Q: The target is the putative sporulation protein YqfC from Eubacteriales: MKQEGKGAMKRLPSLYKEAMNHAPFLQFNSNKEVTLDGCRGILEYQKEIIRVNTGAMIIAFKGRGLNIKCLTTSSVVIGGYITAVEFLR

The starting binder is a nanobody, numbered sequentially along its chain: QVQLAETGGGLVQPGGARTLSCAASESISSFLAMGWYRQAPGKPRELVAEIFSNGDTNYGDSLKGRFTISRDNAANTVNLQMNNLAPEDTALYYCNAKGNRGDRIYEYWGQGTQVTVSS

Where do they meet?

A: The site spans target residues Cys39 to Glu48 and Asn67 to Val76, a mix of strands and loops. The binder's Leu32 in CDR1, Phe52 in CDR2 and Ile105 in CDR3 all touch target Leu71. These structures and outcomes are model predictions, and experiments might disagree.

Q: Can you tell me whether L32R/I105R improves predicted affinity?

A: No, predicted affinity drops sharply. Binder Leu32 rests against target Ile42 and Leu71, and Ile105 against Arg40, Gly41, Leu71 and Thr73. The mutant has no reliable pose. Two positive charges probably suit this partly nonpolar surface poorly, though their effects cannot be separated.

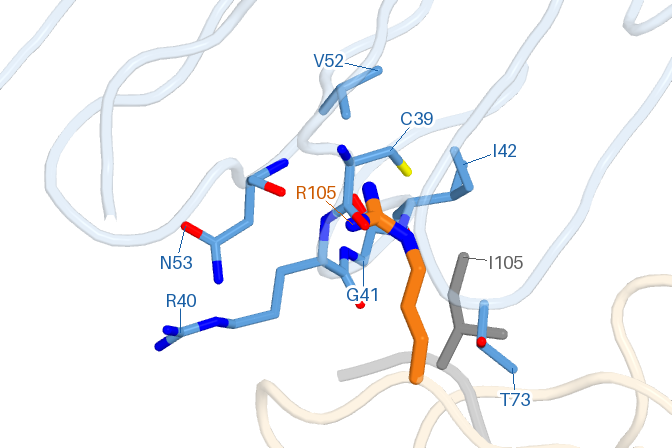
I105R is overlaid on the parent's pose near target Arg40, Gly41 and Thr73, with the old side chain gray, the new one orange and target residues blue. These views use one predicted model apiece and draw its polar contacts as dashes; some don't hold up in repeat predictions, and the text doesn't count them.

Q: Is L32Y alone expected to be a stronger binder?

A: No, it is predicted to be weaker. Leucine's fit against target Ile42 and Leu71 gives way to an uncertain placement. Tyrosine's hydroxyl or extra length may be hard to accommodate in this setting.

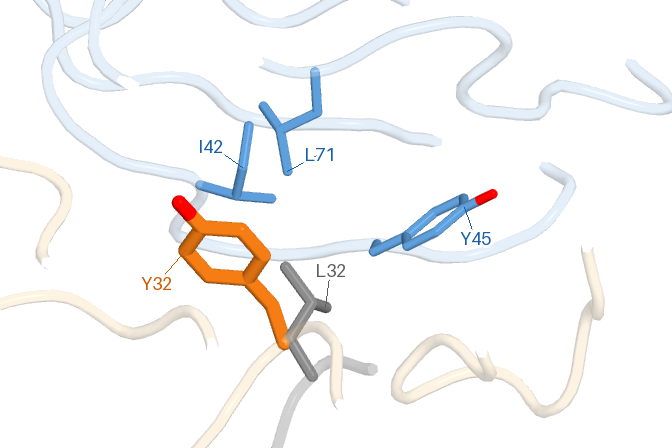
L32Y is shown with target Ile42, Tyr45 and Leu71.

Q: What is the net effect of F52E?

A: A net loss in predicted binding, with no dependable pose. Binder Phe52 lies against target Tyr45, Ile68 and Leu71, where a carboxylate would probably shed water without finding a compensating charge.

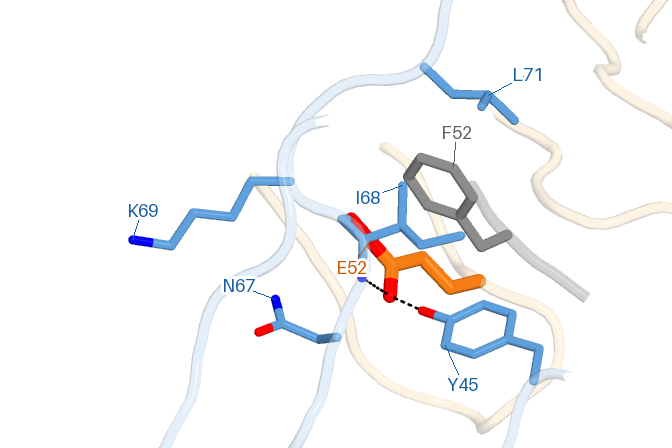
F52E is shown with target Tyr45, Ile68 and Leu71.

Q: Is L32F/I105R bad news?

A: Yes, modelled binding suffers badly, and the nanobody cannot be placed with confidence. Both mutants containing Arg105 fare very poorly, which casts suspicion on it, but each also alters position 32. The starting design remains the parent sequence.

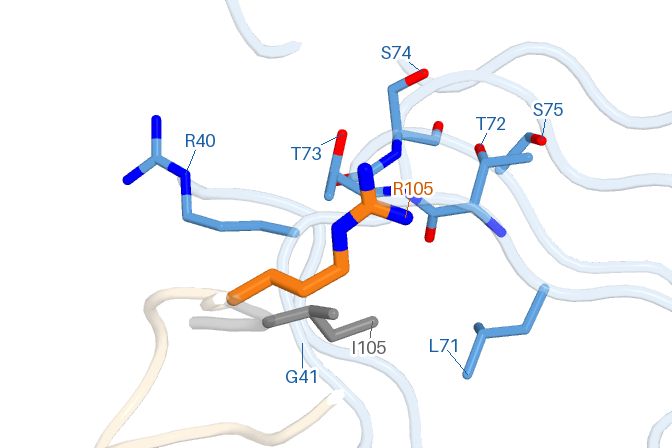
I105R is overlaid on the parent's pose beside target Arg40, Leu71 and Thr73.

Q: Does I105L improve predicted binding?

A: Yes, the prediction improves, and this becomes the parent sequence. Leucine keeps the backbone hydrogen bond to target Arg40, but of isoleucine's four packing partners it retains only Leu71. Binder Asn58 gains a hydrogen bond to the target's Ile68 backbone, while Phe52 leaves Leu71. These contacts do not clearly explain the gain.

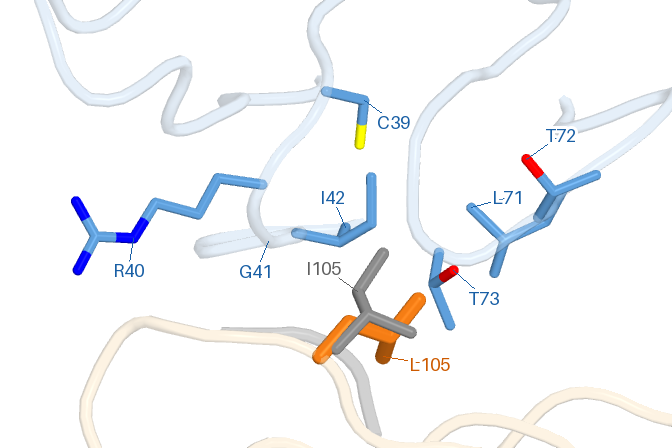
I105L is shown with target Arg40, Gly41, Leu71 and Thr73.

Q: Does predicted binding survive R104P intact?

A: No, it is computed to weaken greatly. Binder Arg104 in CDR3 lies against target Arg40, so the substitution removes a like-charge pairing, yet no credible pose remains. Proline's rigid backbone may distort the loop next to Leu105.

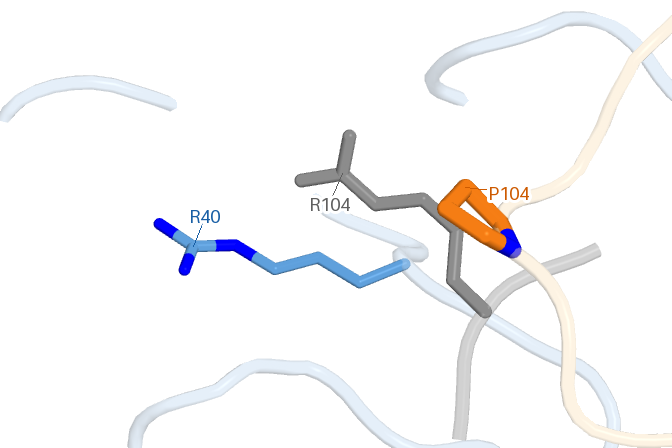
R104P is shown with target Arg40.

Q: Would F52L/R104D raise the computed affinity?

A: No, computed affinity drops. The nanobody shifts, with Leu52 touching target Tyr45 and Gln46 instead of Tyr45 and Ile68. Binder Asp104 only grazes target Arg40, so the opposite charges form no salt bridge, and binder Asp56 loses its own to Lys47. This mutant alone cannot say which substitution is responsible.

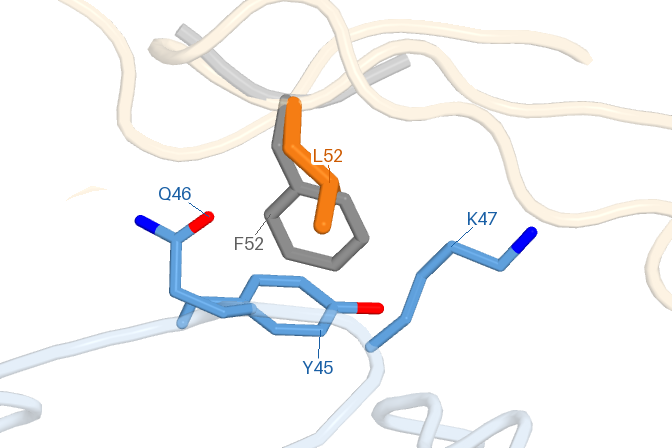
F52L is shown near target Tyr45, Gln46 and Lys47, with the old binder overlaid on the new pose.

Q: Is K98T a stronger binder in the predictions?

A: No, it is predicted to be much weaker, and its placement is doubtful. Binder Lys98 in CDR3 leans on target Leu71, presumably through its long hydrocarbon stem. Threonine may be too short to do that.

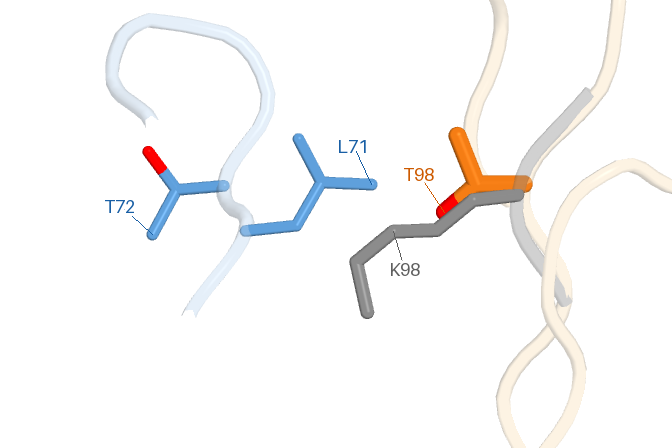
K98T is overlaid on the parent's pose near target Leu71 and Thr72.

Q: What is the net effect of K98G?

A: A large net loss in predicted binding, again without a trustworthy pose. Glycine leaves no side chain to meet target Leu71 and may also loosen the base of CDR3. The parent sequence still carries only I105L.

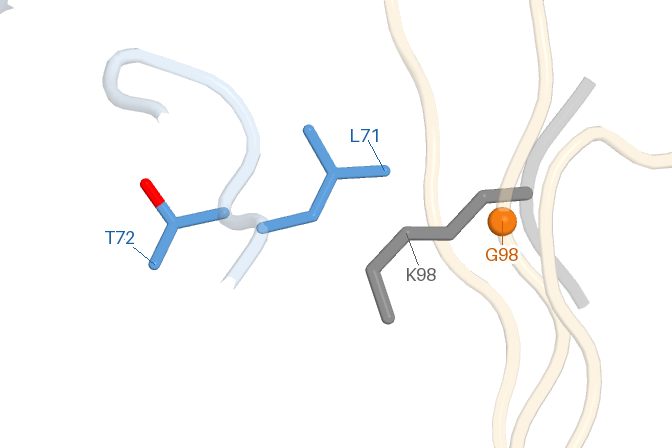
K98G is shown with target Leu71 and Thr72.

Q: Is F52L by itself bad news?

A: No, predicted binding rises, and the substitution is kept. Leu52 trades target Ile68 for Gln46 while staying on Tyr45. The pose shifts so that binder Ala33 and Glu50 meet Tyr45, with Glu50 forming a hydrogen bond. Binder Asn54 and Asp56 let go of that tyrosine, and Asp56 loses its salt bridge to Lys47. The smaller side chain apparently allows a better arrangement around Tyr45. The result also points to R104D as the costly half of the earlier pair.

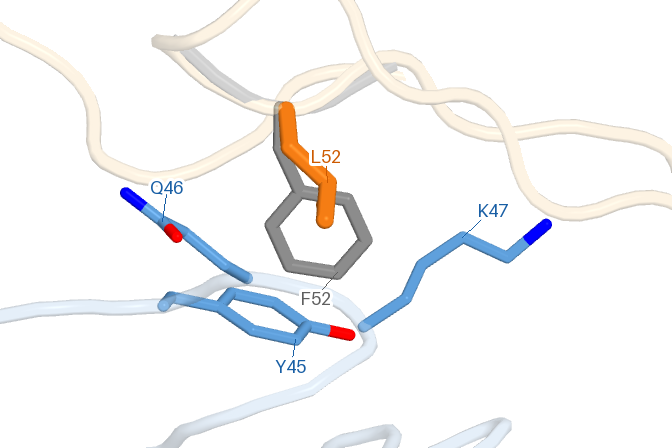
F52L is shown beside target Tyr45, Gln46 and Lys47, with the old binder overlaid on the new pose.

Q: Does L52M improve modelled binding?

A: No, it makes modelled binding worse. Methionine stays on target Tyr45 but swaps Gln46 for Ile68, the partner phenylalanine had. Binder Leu32 gains contact with Tyr45, and Asp56 escapes the like charge of target Glu48, so the contacts leave the loss unexplained.

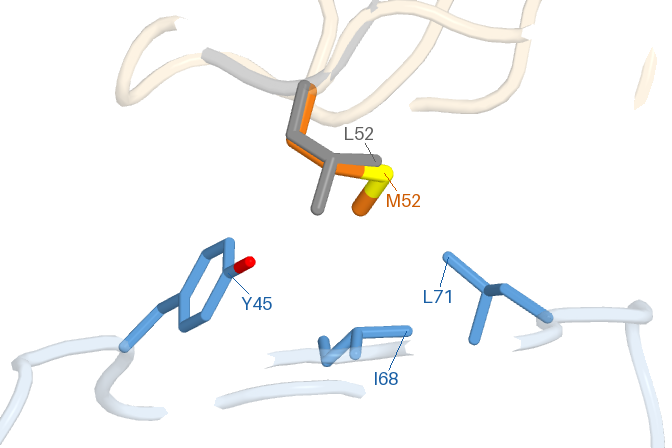
L52M is shown near target Tyr45, Ile68 and Leu71, with the old binder overlaid on the new pose.

Q: Does predicted binding survive Y106A intact?

A: Yes, and it is predicted to improve greatly, so Ala106 joins Leu52 and Leu105 in the parent sequence. This CDR3 position only brushes target Leu71, before and after, and the one new contact is between binder Leu105 and target Ser75. Removing the ring may let the loop settle, but the contacts say little about so large a gain.

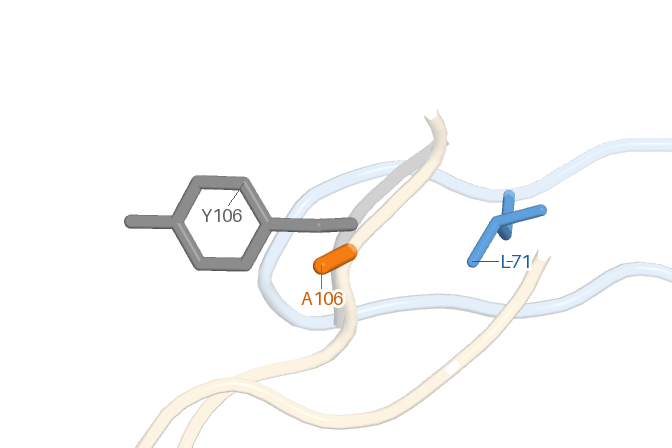
Y106A is shown with target Leu71.

Q: Can you tell me whether N58F improves predicted affinity?

A: No, predicted affinity falls steeply, and the pose becomes unreliable. In the parent sequence, Asn58 of CDR2 hydrogen bonds to target Tyr45. Phenylalanine cannot make that bond, and its ring may crowd the tyrosine.

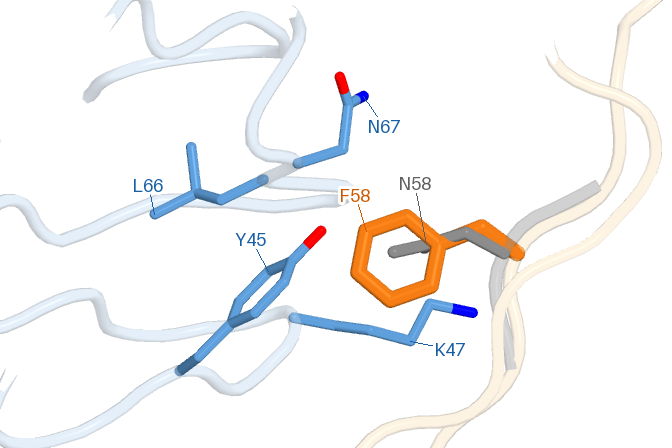
N58F is overlaid on the parent's pose near target Tyr45, Lys47 and Asn67.

Q: Is L32F/L52S expected to be a stronger binder?

A: Yes, it is predicted to be stronger, and both substitutions are carried forward. Phe32 keeps leucine's contacts with target Ile42 and Tyr45 and adds Ile68. Ser52 gives up Gln46 but stays against Tyr45 and hydrogen bonds to its backbone. Binder Asp56 picks up Gln46 and bonds to the Lys47 backbone, while binder Thr57, Lys98 and Leu105 lose contact with target Lys47, Ile68 and Ser75, respectively. A larger residue at 32 may complement a smaller one at 52, but neither can be credited alone.

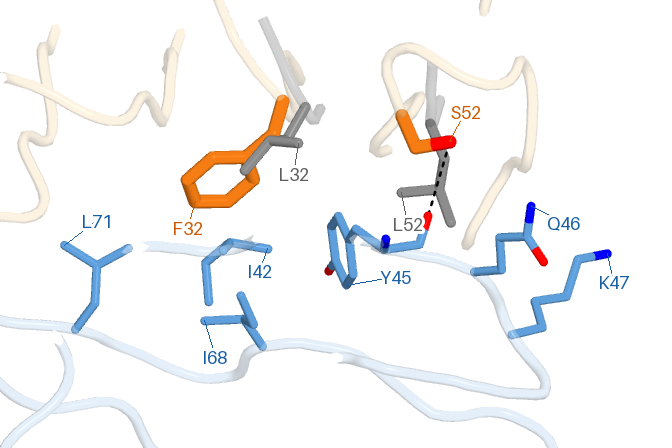
L32F/L52S is shown with target Ile42, Tyr45, Gln46 and Ile68.

Q: What is the net effect of F32D?

A: A heavy net loss in computed binding, with no convincing pose. The binder's ring sits among target Ile42, Tyr45 and Ile68. Aspartate probably leaves that space underfilled and puts a charge against nonpolar neighbours.

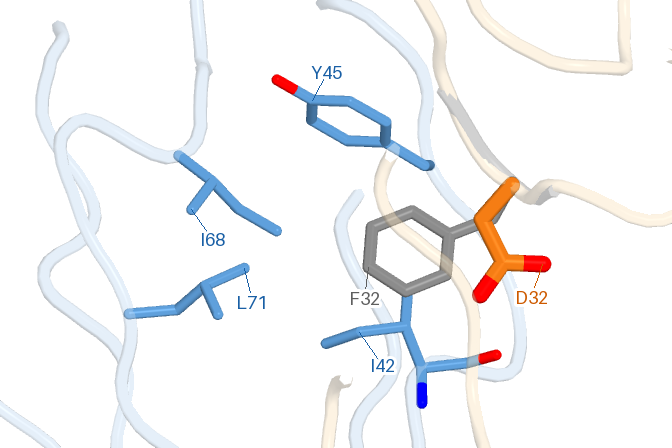
F32D is overlaid on the parent's pose among target Ile42, Tyr45, Ile68 and Leu71.

Q: Is K98I bad news?

A: Yes, predicted binding suffers severely, and the placement is uncertain. Binder Lys98 touches target Leu71, but a nonpolar replacement is evidently not enough. Taken with threonine and glycine, this suggests that lysine's reach, its charge or its role in shaping CDR3 matters.

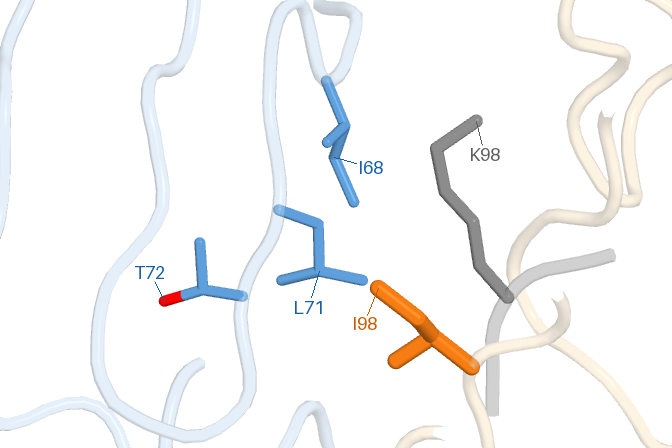
K98I is shown with target Ile68, Leu71 and Thr72.

Q: Does L105T improve predicted binding?

A: No, it makes predicted binding far worse, leaving no secure pose. Binder Leu105 now nestles against target Cys39, Gly41, Leu71 and Thr73, with a backbone hydrogen bond to Thr73. The smaller, more polar threonine probably cannot fill that space as leucine or isoleucine does.

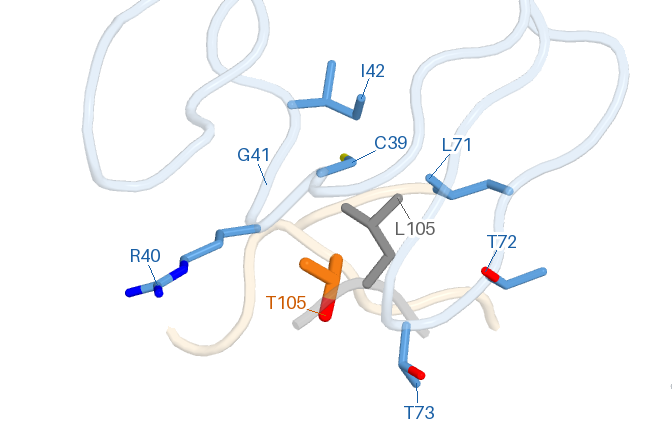
L105T is shown with target Cys39, Gly41, Leu71 and Thr73.

Q: Which design comes out best overall?

A: The one carrying L32F/F52S/I105L/Y106A, which has a confidently modelled interface and is predicted to bind far better than the start. Its sequence is: QVQLAETGGGLVQPGGARTLSCAASESISSFFAMGWYRQAPGKPRELVAEISSNGDTNYGDSLKGRFTISRDNAANTVNLQMNNLAPEDTALYYCNAKGNRGDRLAEYWGQGTQVTVSS

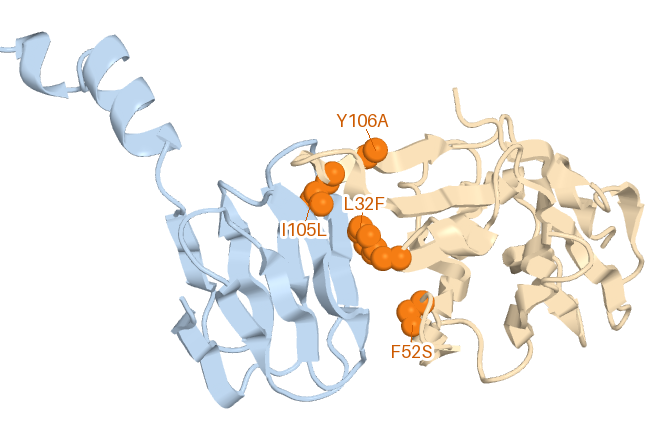
The whole final complex is shown with the target pale blue, the binder pale orange and the side chains that differ from the start as orange spheres.

Q: What does this target want from a binder?

A: The predictions favor nonpolar side chains at two binder positions: phenylalanine at 32, against target Ile42, Tyr45 and Ile68, and leucine at 105, between Cys39, Gly41, Leu71 and Thr73. Target Tyr45 is also a hub, touched by binder Ala33 and hydrogen bonded by Glu50 and Ser52. At 52 the predictions favor leucine, or serine when paired with Phe32.

In CDR3 they favor keeping Lys98 against target Leu71 and placing a small alanine at 106. That loop also grips the target's backbone, with Asn100 bonding to Ile42, Arg104 to Arg40 and Leu105 to Thr73.

They disfavor aspartate or tyrosine at 32, glutamate or methionine at 52, phenylalanine in place of Asn58, shorter residues at 98, and threonine or probably arginine at 105. Proline and aspartate at 104 also fare poorly, so a like charge near target Arg40 is not in itself a reason to replace binder Arg104.